# Side-chain swaps in a minibinder against a bacterial four-helix bundle protein

The binder covers a long helical face of its target, a bacterial four-helix bundle protein. An acidic patch occupies the middle of this face, with leucines and alanines to one side and an exposed tryptophan and tyrosine to the other. The binder has 82 residues and meets this surface mainly through its first helix, with support from its second.

Target sequence: MQKSSFEDLQVLQLAEKLADMIWDIVISWSYFEKDTLGKQIIHSVDSIGANIAEGAGRHNYQNNQRFVKIARGSLHETKYWLKRAYSHKLMTNEQLNRLEPIINDLSPKLNAYLNYLDKAAKTQRKNDH

Starting binder sequence: SDEEEEKKLREEFKAAAYKRALRTDSFIFQFKINEVEEENAAKGLGPDGSGAPSEEQYNALFQEFVDQFNARAKEIDEQLDQ

Predicted structure:
């Protein structure tokens, strides 16, 4: 078993769950809301999983790390758009309360994965000399 | 028209959702293939102990991938096509 593949799957599954939950929220919005905020949220949340999966396909820890950093940025962007949607009354407190545990689990797991990849990348460069 | 613009938006959301589903399910499929390879290799199975999945193992995982994607695609269609 590749050491990073379990951690890759774990963060991907959390990103997928977040994306599915946000999809179910956005699909109920009006046409105008989908065409504006909906597009932004869907794009940013889908980018989390897309970049985790892209990074996992690399044999190079530094390249993997690069994509996972992009995924973390997409999570921050998703949080921003959720805040905007809430301020526009497009999200209920119940919906946010359901999302919060997933986000609170995903965020530190992404950071832990990035720390692992950073250490592995530094070890790989040192060993190449 | 509003009707034509709404149809375009629906197709845009559908395409994005299919792309996400396929990417995610493809990753899960590859992850499970890697698990089988590691398990087989630990048992000395496959050509020269390589761990390569048997045809039966591969086909089972591939069918699971197809089933998962088709289920997601059906849900997406039901949500967007009425």
């Amino acid at each position: 078993m590749q050491k990073s593949s379990f951690e890759d799957l774990q963060v991907l599954q959390l990103a997928e769950k977040l994306a599915d939950m946000i999809w179910d929220i956005v699909i109920s919005w009006s046409y105008f809301e989908k065409d504006t905020l909906g597009k932004q949220i869907i794009h940013s949340v889908d980018s989390i999983g897309a970049n985790i999966a892209e990074g996992a396909g690399r044999h190079n820890y530094q390249n993997n790390q690069r994509f996972v950093k992009i995924a973390r940025g997409s999570l921050h962007e998703t949080k921003y758009w959720l805040k905007r949607a809430y301020s526009h009354k497009l999200m209920t407190n119940e919906q946010l309360n359901r999302l919060e545990p997933i986000i609170n689990d995903l965020s530190p797991k992404l950071n832990a994965y990035l720390n692992y990849l950073d250490k592995a990348a530094k070890t790989q460069r040192k060993n190449d000399h | 028209s509003d009707e034509e613009e709404e149809k375009k938006l629906r197709e845009e959301f559908k395409a994005a959702a299919y792309k996400r589903a396929l990417r995610t399910d493809s990753f899960i499929f590859q992850f499970k293939i890697n698990e089988v390879e590691e398990e087989n290799a630990a048992k000395g199975l496959g050509p020269d102990g390589s761990g390569a999945p048997s045809e039966e193992q591969y086909n089972a995982l591939f069918q699971e991938f197809v089933d998962q994607f088709n289920a997601r695609a059906k849900e997406i269609d039901e949500q967007l096509d009425q």

All structures and binding effects described here are computed, and none is measured. Each design is compared with the baseline, the best binder so far, which is initially the starting sequence.

## 1. Swaps at Phe27, Ile28 and Arg72

With threonine in place of Phe27, leucine in place of Ile28 and histidine in place of Arg72, the binder is predicted to underperform the baseline. Phe27 normally rests against target Asp8, Leu9, Leu12, Ala53 and Ala56, Ile28 grazes target Leu9, and Arg72 forms a salt bridge with target Asp20. The variant cannot be placed reliably. Losing the ring or the positive charge could matter, but the effects are not separated.

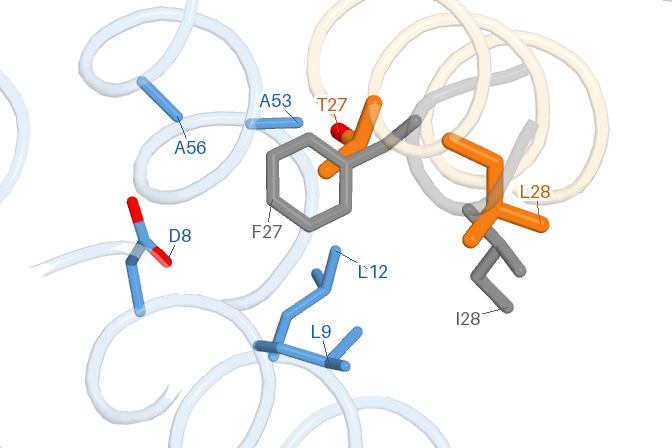
Threonine in place of Phe27 and leucine in place of Ile28 near target Leu9, Leu12 and Ala53, with old side chains gray, new ones orange and target residues blue. Each close-up shows one of several predicted models, with close polar atoms joined by dashes; the text goes by what most predictions agree on, which may be fewer bonds.

## 2. Swap at Phe31

Histidine in place of Phe31 leaves a weaker predicted binder. The phenylalanine, on the first helix, contacts target Ser5, Phe6 and Leu9, and no dependable complex emerges without it. Histidine keeps a ring but is smaller and more polar, which probably suits this largely hydrophobic patch less well.

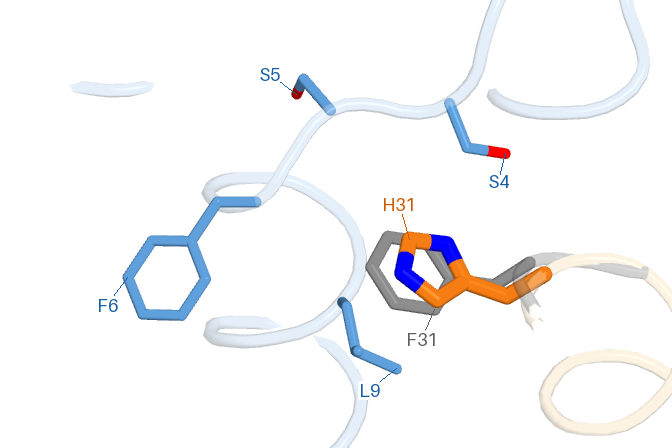
Histidine in place of Phe31 beside target Ser5, Phe6 and Leu9.

## 3. Swaps at Leu9, Ala17 and Arg23

Predicted affinity with phenylalanine in place of Leu9, methionine in place of Ala17 and tryptophan in place of Arg23 is reduced. In the baseline, binder Leu9 meets target Tyr31, Lys34 and Asp35, Ala17 meets target Trp23, and Arg23 lies over target Ala50 and Ala53. Each swap adds bulk at a contact, so crowding is plausible, although the new arrangement is too uncertain to confirm it.

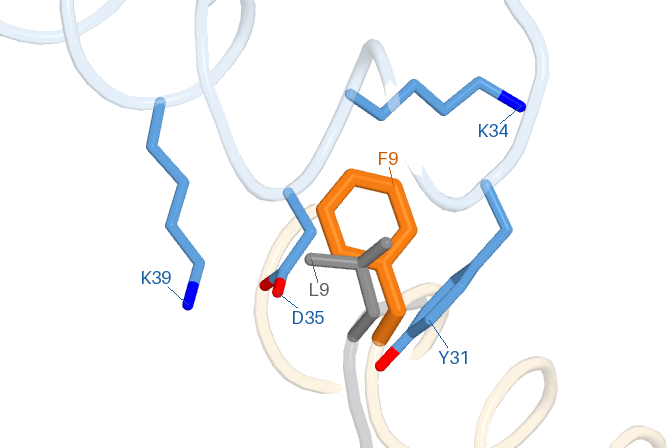
Phenylalanine in place of binder Leu9 near target Tyr31, Lys34 and Asp35.

## 4. Swap at Ala17

Relative to the baseline, glycine in place of Ala17 is predicted to favor complex formation. Without the methyl group, this position only brushes target Trp23, and binder Arg20 now packs against that ring. Binder Arg23 also gains a salt bridge to target Glu16 and contact with target Gly49. Glycine usually costs helix stability, but here the freed space may let its neighbors settle against the target. The swap is carried forward.

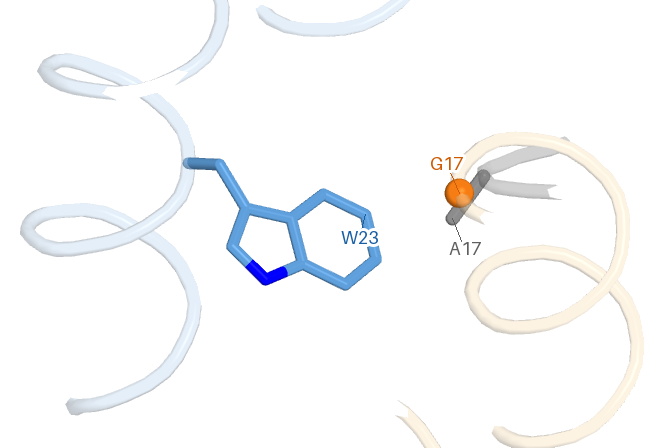
Glycine in place of Ala17 beside target Trp23.

## 5. Swaps at Arg23, Phe27 and Phe31

With lysine in place of Arg23 and leucine in place of both Phe27 and Phe31, the binder is expected to fall far short of the baseline. Arg23 pairs with target Glu16, while the two rings cover target Phe6, Leu9, Leu12 and Ala53. The variant has no well-defined position on the target. Because the swaps preserve charge and hydrophobic character, size or shape probably matters at one or more of these sites.

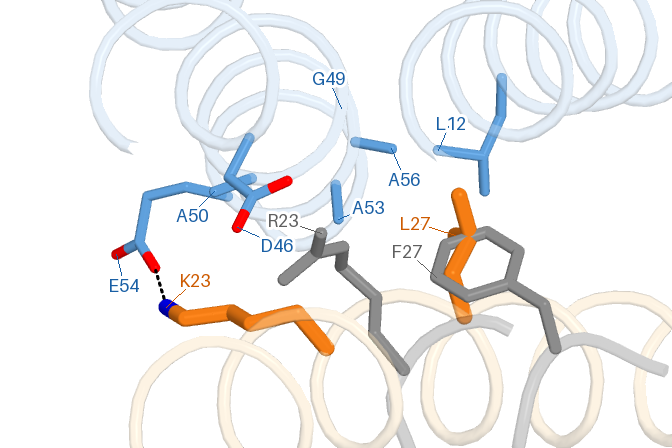
Lysine in place of Arg23 and leucine in place of Phe27 near target Leu12, Asp46, Ala50 and Ala53.

## 6. Swaps at Leu9, Gln30 and Glu37

Glutamate in place of Leu9, isoleucine in place of Gln30 and leucine in place of Glu37 leave a far weaker predicted binder. Of the original residues, only binder Leu9 is well engaged, against target Tyr31, Lys34 and Asp35. Gln30 skims target Met1, and Glu37 has no lasting partner. Lost leucine packing may contribute, but with no trustworthy structure the loss cannot be assigned to one swap.

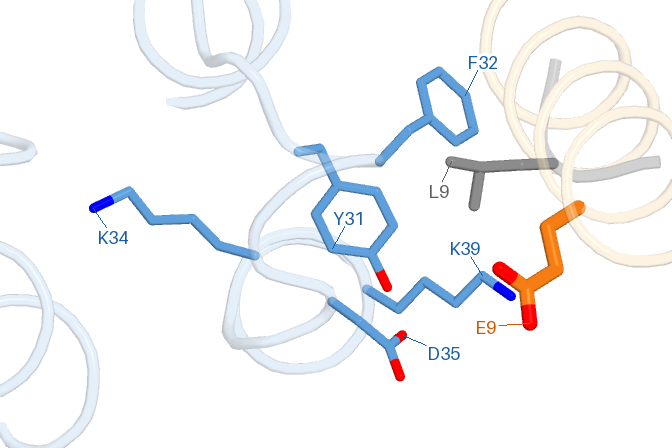
Glutamate in place of binder Leu9 near target Tyr31, Phe32, Lys34 and Asp35.

## 7. Swap at Arg20

Computed affinity with asparagine in place of Arg20 is greatly reduced. The arginine sits at the center of the interface, forming salt bridges with target Asp20 and Asp46 and lying against target Glu16, Ala19 and Trp23. The variant's placement is uncertain, but a short, neutral amide presumably can neither span these acids nor offset their charge.

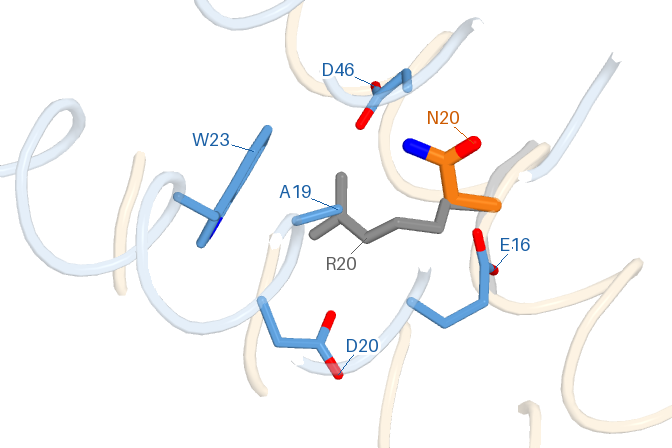
Asparagine in place of Arg20, overlaid on the earlier design's pose, near target Glu16, Asp20, Trp23 and Asp46.

## 8. Swaps at Glu6, Arg23 and Leu80

Proline in place of Glu6, isoleucine in place of Arg23 and glutamine in place of Leu80 are together predicted to strongly disfavor complex formation. In the baseline, Glu6 touches target Tyr31, Arg23 pairs with target Glu16, and Leu80 covers target Trp23 and Ile27. The new contacts are unresolved. Any of the swaps could be costly: proline can distort a helix, isoleucine cannot form a salt bridge, and glutamine brings polarity to a hydrophobic contact.

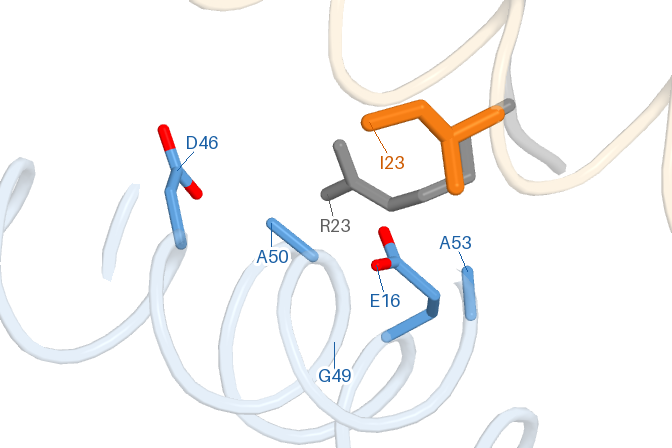
Isoleucine in place of Arg23 near target Glu16, Gly49, Ala50 and Ala53.

## 9. Swaps at Leu9, Arg20 and Phe27

With phenylalanine in place of Leu9, lysine in place of Arg20 and leucine in place of Phe27, the binder trails the baseline by a wide predicted margin. The swaps span the interface, from target Tyr31 through the central aspartates to target Leu12 and Ala53, and no convincing complex results. Lysine keeps the charge but lacks arginine's broad hydrogen-bonding group, which is one possible cause alongside the altered packing at either end.

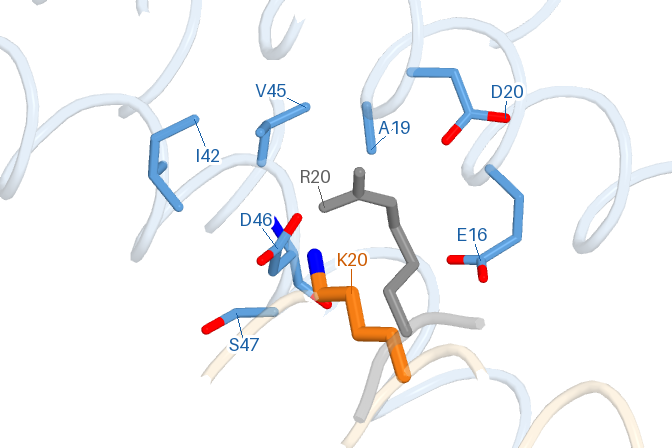
Lysine in place of Arg20, overlaid on the earlier design's pose, near target Glu16, Asp20 and Asp46.

## 10. Swap at Ile76

Valine in place of Ile76 leaves a binder that is modelled as weaker. This second-helix isoleucine makes only marginal contact with target Trp23, and the variant's binding mode is unclear, so the contacts explain little. The extra carbon may support packing around the tryptophan or between the binder's helices.

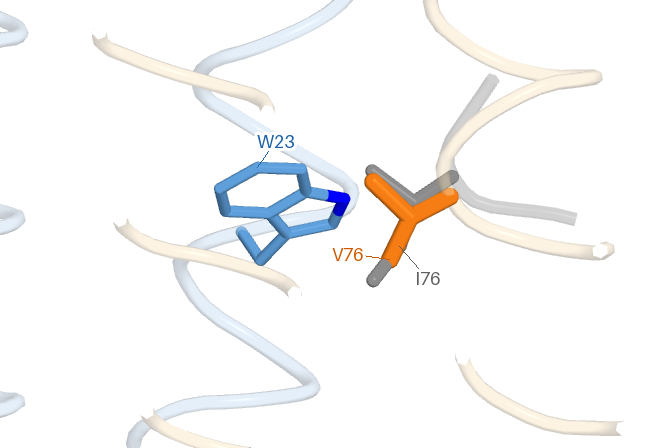
Valine in place of Ile76 beside target Trp23.

## 11. Swaps at Glu5, Phe13 and Ala16

Predicted affinity with lysine in place of Glu5, tyrosine in place of Phe13 and isoleucine in place of Ala16 is improved. Tyr13 retains the ring's contacts with target Trp23, Val26 and Lys34 and adds hydrogen bonds to the target backbone at Lys34 and Lys39. Lys5 reaches target Tyr31, which the baseline's Glu5 does not consistently touch, while Ile16 remains peripheral. Binder Arg20 gains a hydrogen bond to the backbone of target Ala19, and Arg23 loses contact with target Gly49.

The tyrosine hydroxyl is an attractive explanation because it adds polar bonds without sacrificing packing, but its effect is not isolated. All three swaps enter the baseline.

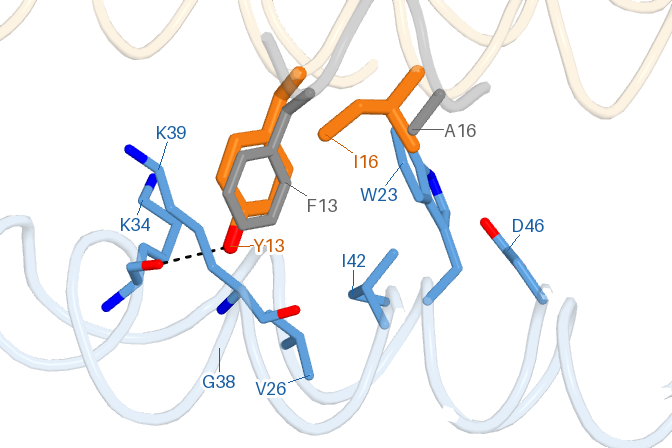
Tyrosine in place of Phe13 and isoleucine in place of Ala16 near target Trp23, Val26, Lys34, Lys39 and Ile42.

## 12. Swap at Leu9

Relative to the baseline, glutamate in place of Leu9 is expected to disfavor complex formation. The glutamate still contacts target Tyr31 and Lys34 and forms a salt bridge with the latter, but it loses target Asp35. Binder Tyr13 gains packing against target Lys39. The ion pair apparently does not repay the loss of a hydrophobic side chain, perhaps because target Asp35 repels the added charge.

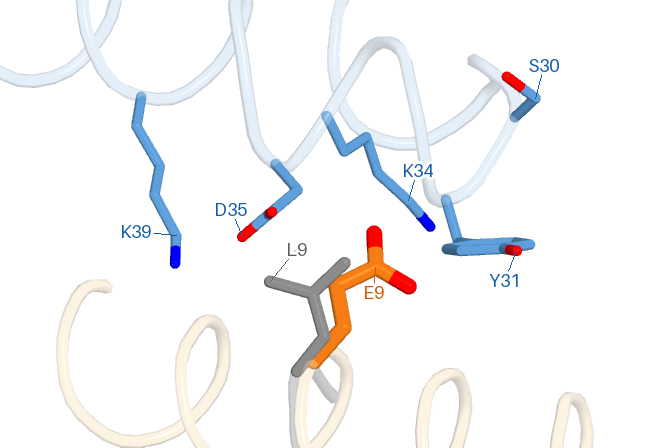
Glutamate in place of binder Leu9 beside target Tyr31, Lys34, Asp35 and Lys39.

## 13. Swap at Leu80

With tryptophan in place of Leu80, the binder is predicted to perform far below the baseline. The leucine, near the end of the second helix, fits against target Trp23 and Ile27. No reliable fit is found for the variant, suggesting that the much larger indole is hard to accommodate even on a hydrophobic surface.

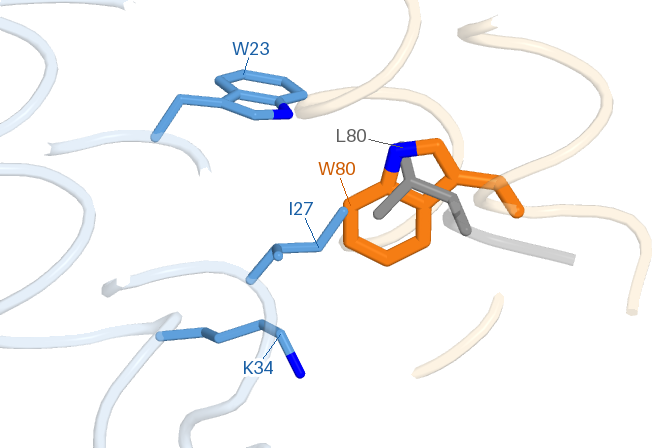
Tryptophan in place of Leu80 near target Trp23, Ile27 and Lys34.

## 14. Swap at Glu38

Lysine in place of Glu38 leaves a binder predicted to be about equally good. Neither side chain holds a contact with the target, which probably explains why the charge reversal is tolerated. The baseline keeps Glu38.

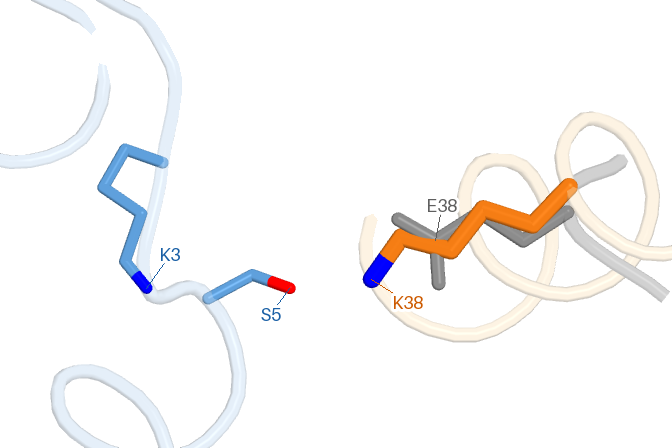
Lysine in place of Glu38, shown with target Lys3 and Ser5.

## 15. Swap at Asp25

Modelled affinity with leucine in place of Asp25 is greatly improved. Neither residue at this first-helix position steadily touches the target, so direct contacts do not explain the gain. Elsewhere, binder Arg20 gains a salt bridge with target Glu16 and packing against target Glu16 and Asp20, while giving up target Trp23 and the backbone hydrogen bond to target Ala19.

Leucine favors helices more than aspartate does, and the swap removes a negative charge from a helix that faces an acidic patch. Either effect could help indirectly. The swap is carried forward.

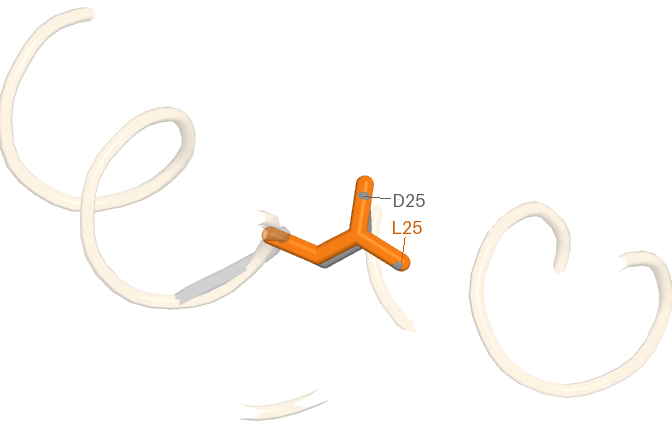
Leucine in place of Asp25, with no target residue near enough to be drawn.

## 16. Swap at Lys43

Relative to the baseline, asparagine in place of Lys43 is predicted to leave complex formation essentially unaffected. This first-helix position is away from the target with either residue, consistent with the neutral result. The swap is not kept.

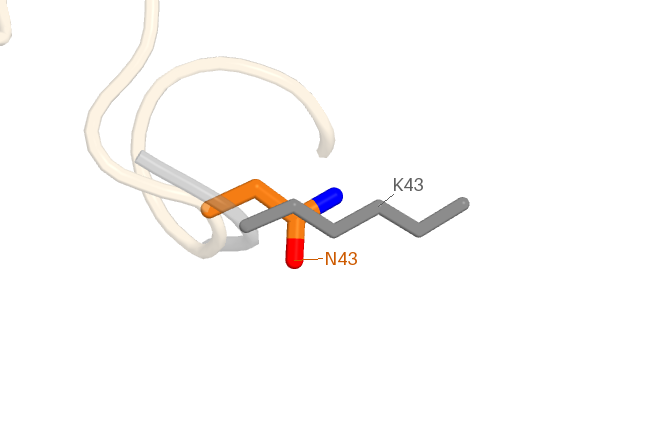
Asparagine in place of Lys43, with no target residue close enough to appear.

## 17. Swaps at Leu9, Arg72 and Leu80

With isoleucine in place of both Leu9 and Leu80 and glutamate in place of Arg72, the binder is expected to underperform the baseline. Ile9 keeps the leucine's partners, but Glu72 loses the salt bridge to target Asp20, and Ile80 holds target Trp23 without reaching target Ile27. Binder Arg20 also disengages from target Glu16. Binder Arg10 replaces Lys5 against target Tyr31, adding a hydrogen bond, and Ile16 gains contact with target Trp23. The lost ion pairs and packing plausibly outweigh these gains, though no single swap can be blamed.

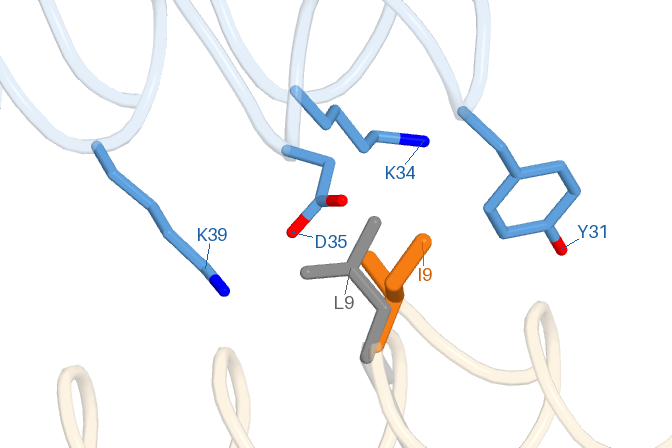
Isoleucine in place of binder Leu9 near target Tyr31, Lys34 and Asp35.

## The resulting binder and the target's preferences

Design 15 is the best overall, with far better predicted binding than the start and a confidently modelled interface. It carries lysine in place of Glu5, tyrosine in place of Phe13, isoleucine in place of Ala16, glycine in place of Ala17 and leucine in place of Asp25.

Final binder sequence: SDEEKEKKLREEYKAIGYKRALRTLSFIFQFKINEVEEENAAKGLGPDGSGAPSEEQYNALFQEFVDQFNARAKEIDEQLDQ

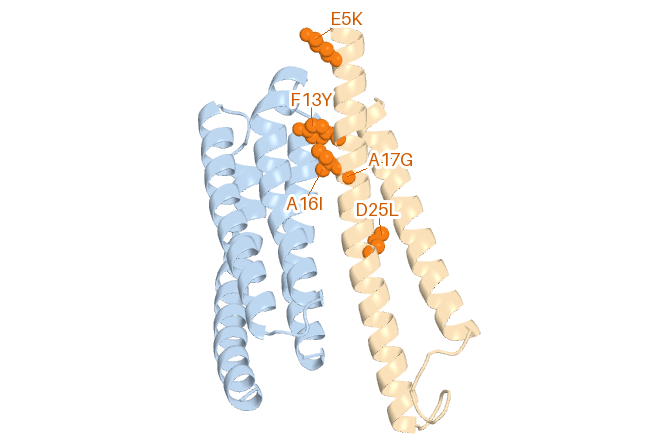
The whole final complex, with the target pale blue, the binder pale orange and side chains that differ from the start as orange spheres.

At the center, the predictions favor arginines at binder positions 20, 23 and 72, facing the patch formed by target Glu16, Asp20 and Asp46. The evidence is clearest for Arg20, the only one changed alone. On one flank, they favor phenylalanines at binder positions 27 and 31, over target Phe6, Leu9, Leu12 and Ala53.

On the other flank, around target Trp23 and Tyr31, the predictions favor closely sized binder residues: leucine at 9 and 80, isoleucine at 76 and glycine at 17. Tyrosine at 13, which bonds to the target backbone, is favored together with Lys5 and Ile16. Outside the interface, leucine is strongly preferred to aspartate at binder position 25, while positions 38 and 43 tolerate the polar swaps tried.

The predictions argue against a short, neutral residue at binder position 20, a polar ring at 31, a smaller side chain at 76 and a bulky one at 80. They also disfavor an acid at binder position 9, even when it gains a salt bridge.